Interviewer: The target is SWR1-complex protein 7 from Kluyveromyces.

Target sequence: MSTQNDSIALLLLQITLYHQQELAHADSSLSLDELLVEPIVDNTVVEKFTSHSMVQIYAPELAPLNIRSIKGLISDLFTNTNIQEPKNLITLANHYYSERLNYLQEEKIPELIQQMKDEYRKLAE

Starting binder: MPKSEESIEEEIEERRRRFRVIFILFKLYKDLNELRRAAKKKGKSSSKKLDEMLEEIEEEIAFLIIP

This is the structural model for those sequences.
Amino acid sequence: MSTQNDSIALLLLQITLYHQQELAHADSSLSLDELLVEPIVDNTVVEKFTSHSMVQIYAPELAPLNIRSIKGLISDLFTNTNIQEPKNLITLANHYYSERLNYLQEEKIPELIQQMKDEYRKLAE
Amino acid sequence: MPKSEESIEEEIEERRRRFRVIFILFKLYKDLNELRRAAKKKGKSSSKKLDEMLEEIEEEIAFLIIP
Repeated sequence: MSTQNDSIALLLLQITLYHQQELAHADSSLSLDELLVEPIVDNTVVEKFTSHSMVQIYAPELAPLNIRSIKGLISDLFTNTNIQEPKNLITLANHYYSERLNYLQEEKIPELIQQMKDEYRKLAE
Repeated sequence: MPKSEESIEEEIEERRRRFRVIFILFKLYKDLNELRRAAKKKGKSSSKKLDEMLEEIEEEIAFLIIP
């Protein structure tokens, strides 16, 4: 459930989505619509994900994963994410993005505001 | 082919919510930097907590801006 798992899922989906857009832009024979449903997962996706600071800090067990394991994580996201829209990289990423916005609005921003009030009080002392 | 009016309105509202959250984060970032400057003016060093908060906000903004 934790927001860290949702953030890692969003990161993987965004890295993968960006890569499909780059592939389709560079090669007109590739259909972005098809790639959104069945993405090409290559070493570029793997390297960007496993080297990312969020993975290194919050999910270091994922840093040594190989391309087969990363493909498995993406497949699990397609299989296990419950959304009403047809599943593709965009609709899945939008789902996790919305969950992140919910977390920020309901929990993180109120926490930051309270912490800032505490720091203002300390300055006034 | 054409999207329903309801679906289009939902997309617009989600984009507005995204911008509101990003705007609030920028405002907090600005206010925390002003607080850090005020502490320096009083001869107090910036707290480790302020630096941590600024870094967290920077990461959240960067994450939200990436499509």

All structures and binding effects here are model predictions, with nothing measured.

The first trial makes the binder edits K42L and E59D. K42 rests on target L123 and hydrogen-bonds to its backbone, while E59 grazes target Y58. What happens?

Designer: Predicted affinity rises, and this becomes the template, the best design so far and the base for further edits. L42 stays against L123 without the hydrogen bond. D59 lies against Y58 and hydrogen-bonds to it, and binder F63 now meets that ring too. The shorter acid may fit better there, though this trial cannot separate the edits.

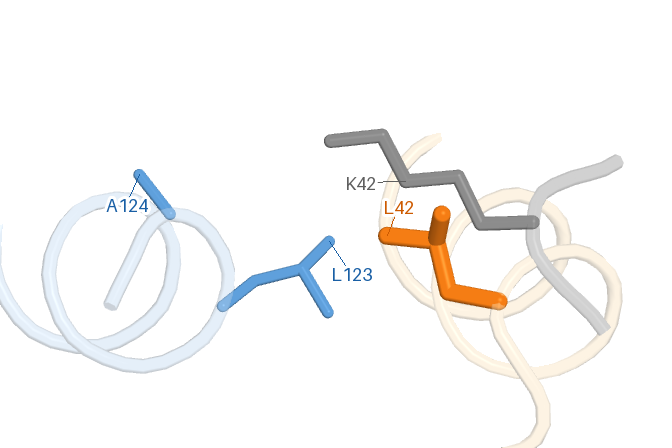
K42L beside target L123 and A124, with the old side chain gray, the new one orange and target residues blue. Each close-up shows one of several predicted models, with close polar atoms joined by dashes; the text follows the consensus of the predictions, so the two can differ.

Interviewer: What about A38W with E60Q? A38 only brushes target L123, and E60 forms a salt bridge with target R100 while leaning on L104.

Designer: Predicted affinity is about level, so the template stays. W38 reaches target Y120, L123 and A124, but binder L42 loses L123. Q60 keeps L104 and hydrogen-bonds to R100. Gains and losses may cancel.

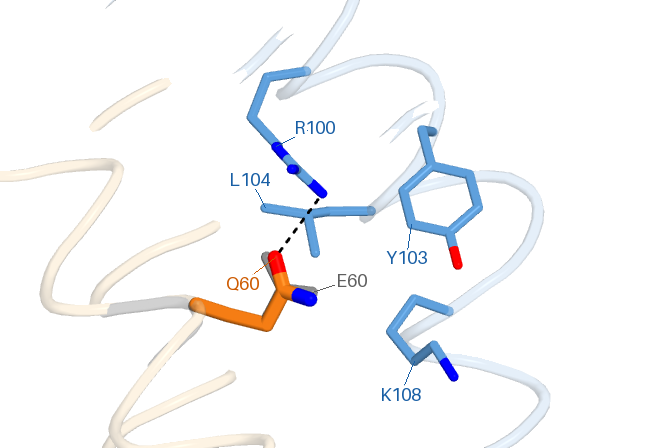
E60Q with target R100, Y103, L104 and K108.

Interviewer: Next is R17L. The arginine, in the binder's first helix, hydrogen-bonds to target S98, N102 and Q105 and lies along L101 and Q105.

Designer: The edit is computed to be unfavorable. The binder shifts, putting L17 against target N94 and Y97. New contacts form elsewhere, but binder V21 loses target L104 and Q105, and binder L25 loses target I109. Arginine's hydrogen bonds, which leucine's side chain cannot make, probably hold the helices in register.

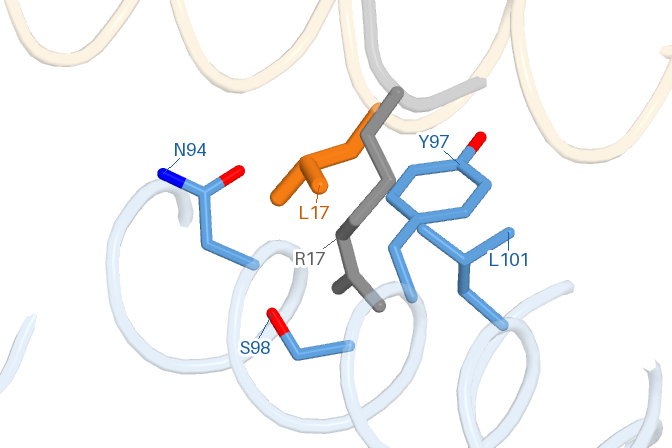
R17L near target N94, Y97, S98 and L101, with the old binder laid onto the new pose.

Interviewer: And R17L together with F63E? Besides that same arginine, this replaces a ring in the second helix that touches target S7, M54 and Y58.

Designer: Predicted affinity falls sharply, and the binder has no reliable placement from which to read contacts. Since the drop exceeds that of R17L alone, putting a charge on this largely nonpolar patch probably adds damage.

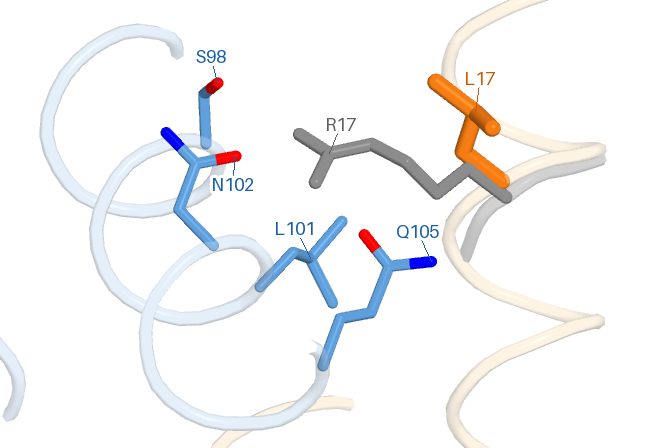
R17L near target S98, L101, N102 and Q105, with the variant laid onto the earlier design's pose.

Interviewer: L42K restores lysine where leucine sits on target L123. How does it compare?

Designer: It is computed to be roughly neutral, and the template keeps L42. K42 regains its hydrogen bond to the L123 backbone, and binder K44 bonds to the backbone of target K122. Either residue serves, which points to E59D as the source of the first trial's gain.

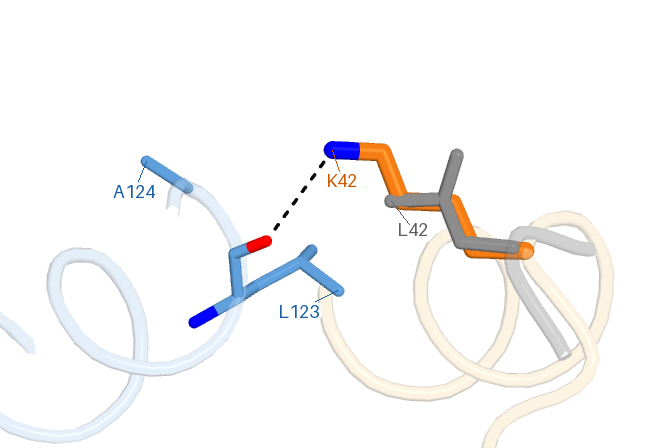
L42K beside target L123 and A124.

Interviewer: E56Q removes the charge from a second-helix residue that forms a salt bridge with target K108. What follows?

Designer: Predicted affinity hardly moves, and the edit is not kept. Q56 lies against K108 and hydrogen-bonds to it, which apparently substitutes for the charge pair.

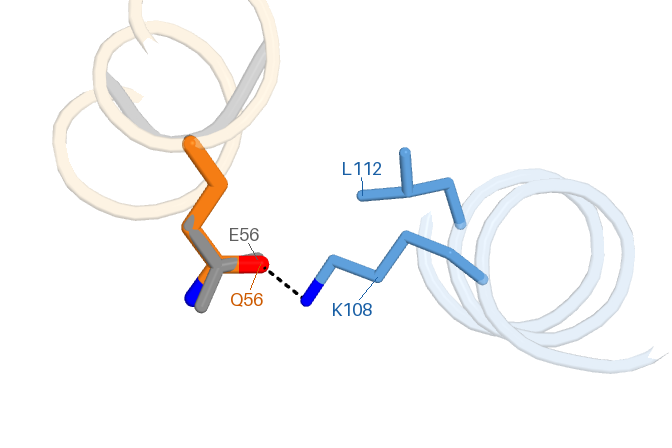
E56Q with target K108 and L112.

Interviewer: Now take S47D with F63Y. S47, in the binder's loop, hydrogen-bonds to target E119, and F63 touches target S7, M54 and Y58.

Designer: The pair is computed to be unfavorable. D47 finds no lasting partner, and Y63 keeps S7 and M54 but loses Y58. Aspartate may be repelled by E119, and the added hydroxyl may unseat the ring. Either could be responsible.

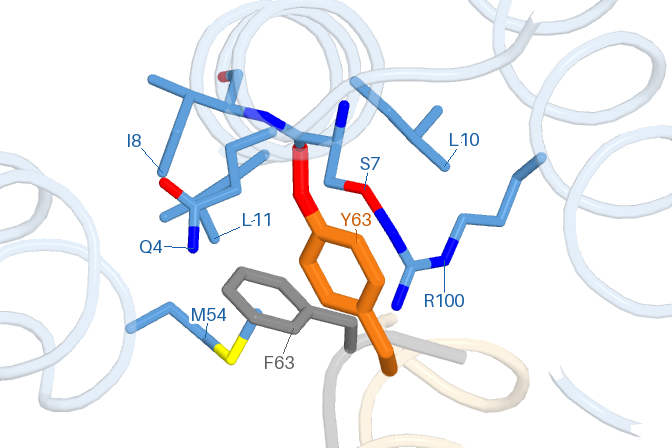
F63Y among target S7, I8, L10, L11 and M54.

Interviewer: What does V21M do? This first-helix valine nestles among target L101, L104 and Q105.

Designer: Predicted affinity falls. M21 retains L101 and Q105 but misses L104. Binder R17 no longer lies against Q105, and binder F63 leaves target Y58. The site seems to suit a compact, branched side chain better than a long one.

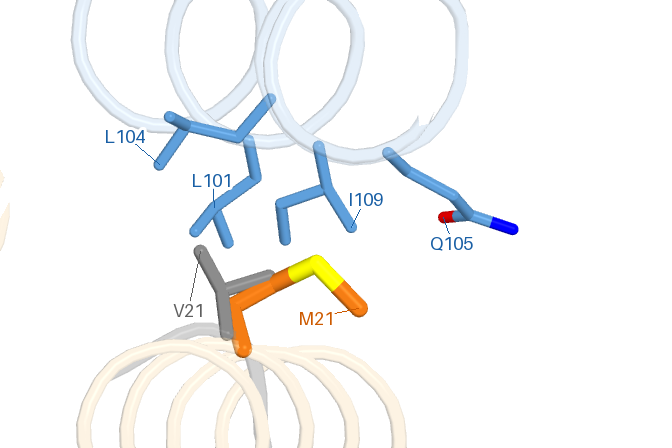
V21M with target L101, L104, Q105 and I109.

Interviewer: Then comes R17K with M53L. R17 bonds to target S98, N102 and Q105, while M53, in the second helix, touches target L112, Q115 and M116.

Designer: Together they are computed to be unfavorable. K17 keeps only target L101 and the bond to N102, L53 keeps only Q115, and binder V21 loses Q105. Lysine probably cannot reproduce arginine's spread of hydrogen bonds, nor leucine methionine's reach, but their shares of the loss are unknown.

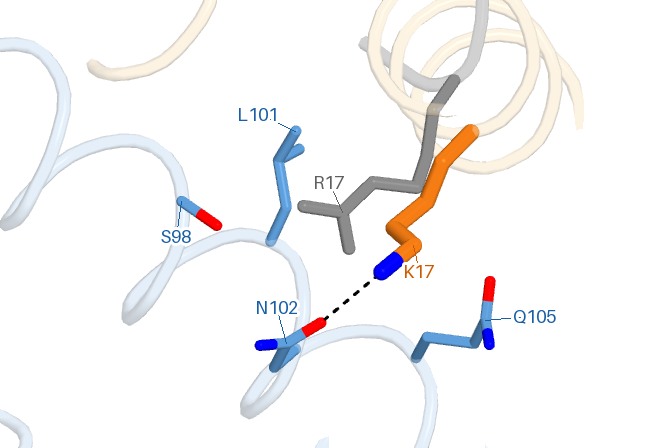
R17K with target S98, L101, N102 and Q105.

Interviewer: How about A39R with E60Q? A39 skims target L123, and E60 pairs with target R100 and touches L104.

Designer: There is little change in predicted affinity, so neither is carried forward. R39 settles on L123, and Q60 again keeps L104 and hydrogen-bonds to R100. Binder K44 and S47 lose their bonds to the target's L123 backbone and E119, respectively, perhaps offsetting any gain.

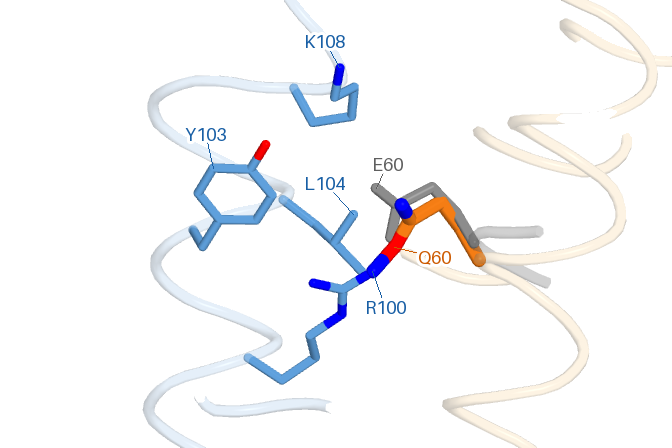
E60Q beside target R100, Y103, L104 and K108.

Interviewer: D59K reverses a charge. The aspartate rests on target Y58 and hydrogen-bonds to it. What is the result?

Designer: Predicted affinity rises, and K59 joins L42 in the template. Lysine lies against Y58 without the hydrogen bond, and binder A62 now meets target M54. Its long carbon chain and positive tip may suit the aromatic ring better than a short acid does.

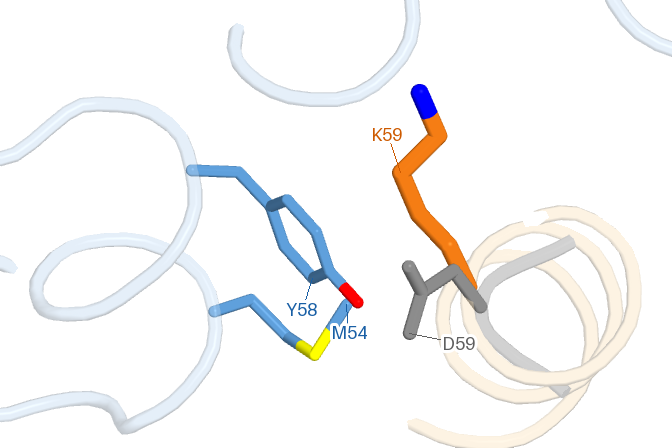
D59K with target M54 and Y58.

Interviewer: And A39F with A62G? A39 is just within reach of target L123, and A62 sits on target M54.

Designer: This is computed to be favorable, and both edits enter the template. F39 covers target K122 and L123, while binder K44 stops leaning on L123 and G62 scarcely reaches M54. The ring's added nonpolar surface is a plausible reason, but neither edit is tested alone.

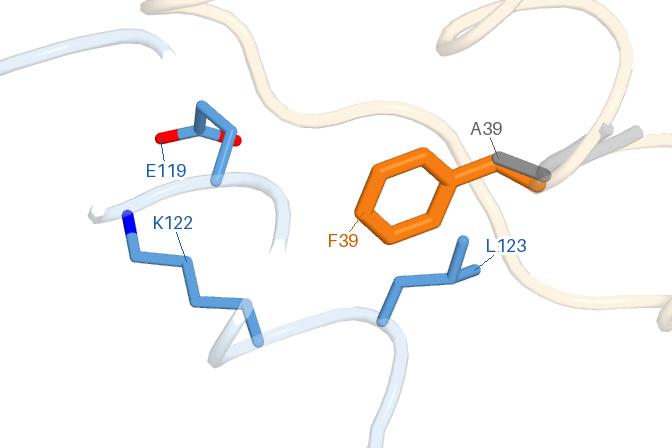
A39F with target E119, K122 and L123.

Interviewer: In this template, K59 rests on target Y58 and also hydrogen-bonds to target Q4. What does K59D do?

Designer: Predicted affinity falls. D59 touches and hydrogen-bonds to Y58, but the Q4 bond is gone and binder F63 loses target I8. A new bond from binder E14 to target S98 does not compensate. Lysine's ability to span Y58 and Q4 seems to matter.

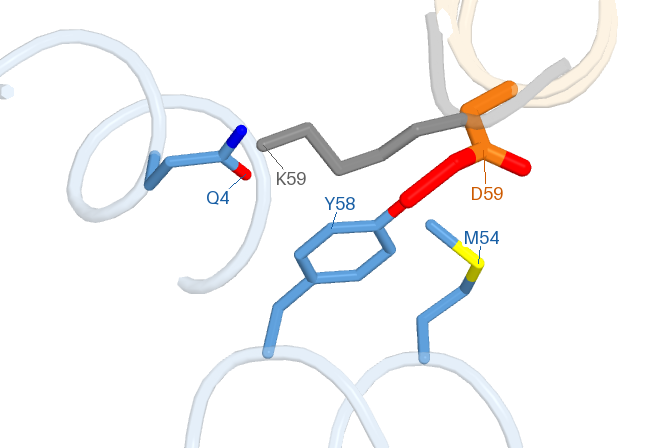
K59D with target Q4, M54 and Y58.

Interviewer: Suppose V21M and K59D come together, replacing the valine on target L101, L104 and Q105 and the lysine on target Q4 and Y58.

Designer: The combination is computed to be strongly unfavorable. M21 again misses L104, and D59 holds only Y58. Binder R17 loses a hydrogen bond to target S98 and its close fit against Q105, although binder F63 gains target R100. Each edit is costly alone, and the costs appear to accumulate.

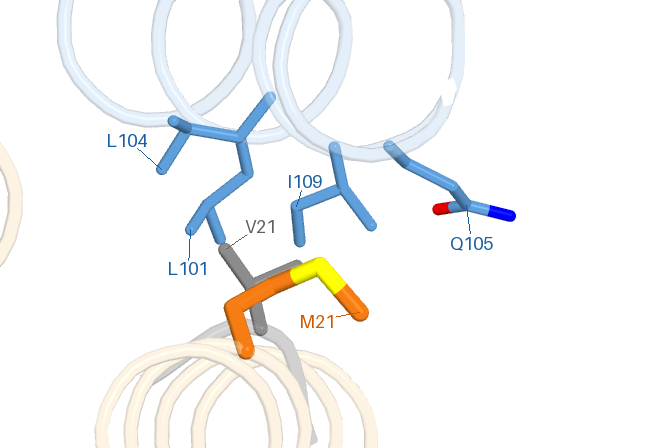
V21M among target L101, L104, Q105 and I109.

Interviewer: What about K59A, at that same lysine between target Q4 and Y58?

Designer: Predicted affinity falls steeply. A59 merely brushes target S53, M54 and I57. Binder F63 trades target I8 and Y58 for L10 and L11, and binder V21 loses target Q105. A methyl group reaches neither of lysine's partners, which may explain why it fares worse than aspartate.

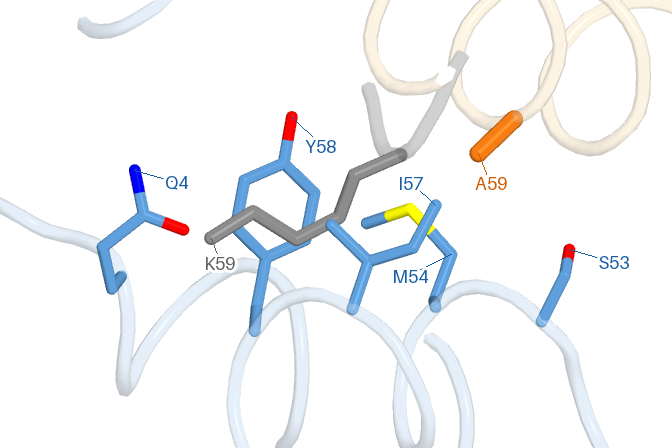
K59A with target Q4, S53, M54, I57 and Y58.

Interviewer: How does R18Y with K59N fare? R18 leans on target Y97, and K59 engages target Q4 and Y58.

Designer: The fall in predicted affinity is large. The binder's new tyrosine touches target Y97 and L101, and N59 rests on and bonds to Y58 but misses Q4. Binder R17 loses its bonds to target N102 and Q105, and binder F63 loses target I8. The tyrosine may disturb its neighbor R17, though the edits cannot be judged separately.

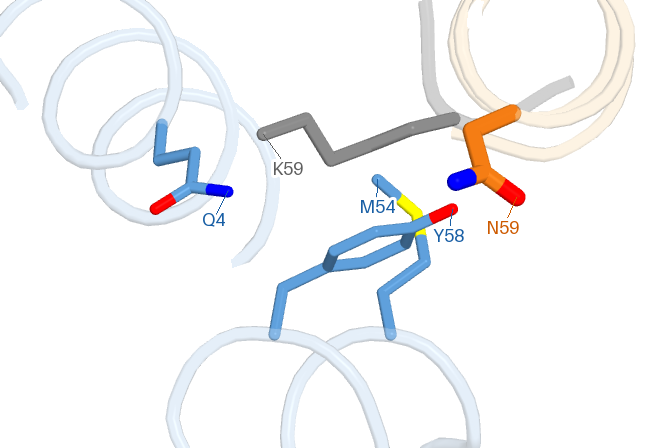
K59N with target Q4, M54 and Y58.

Interviewer: Which design is best overall?

Designer: The template carrying A39F, K42L, E59K and A62G relative to the start. Its predicted affinity is far higher than the starting binder's, and its interface is modelled with confidence.

Final sequence: MPKSEESIEEEIEERRRRFRVIFILFKLYKDLNELRRAFKKLGKSSSKKLDEMLEEIEKEIGFLIIP

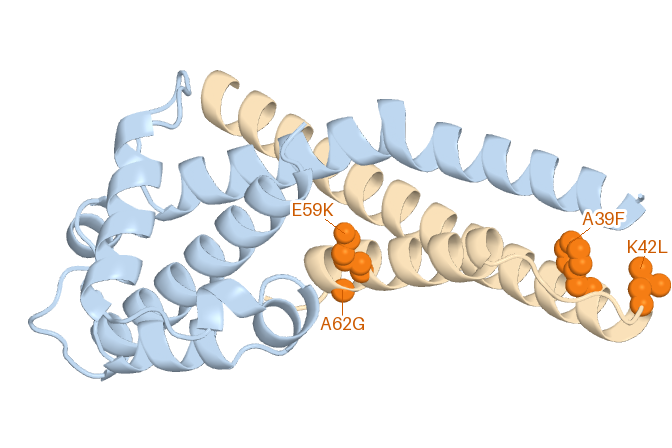
The whole final complex, with the target pale blue, the binder pale orange and side chains that differ from the start as orange spheres.

Interviewer: What does this target want from a binder?

Designer: The predictions favor two helices presenting a nonpolar face to the target's long helix from Y97 to L123. Binder I24, L25, L28, L32, L35, I57 and L64 line that face, though no trial tests them. Along it, they favor arginine at binder position 17 for hydrogen bonds to target S98, N102 and Q105, and compact valine at 21. At binder 59 they favor lysine, long enough to span target Y58 and Q4, with binder F63 on the neighboring nonpolar patch.

Binder F39 and G62 are favored as a pair, and the case for keeping binder R18, S47 and M53 also rests on paired edits. Binder position 42 accepts leucine or lysine, 56 accepts glutamine, and 60 appears to as well.

The predictions disfavor replacing binder R17 with leucine, lengthening V21 to methionine or shortening K59, and probably also making F63 more polar or placing an acid opposite target E119.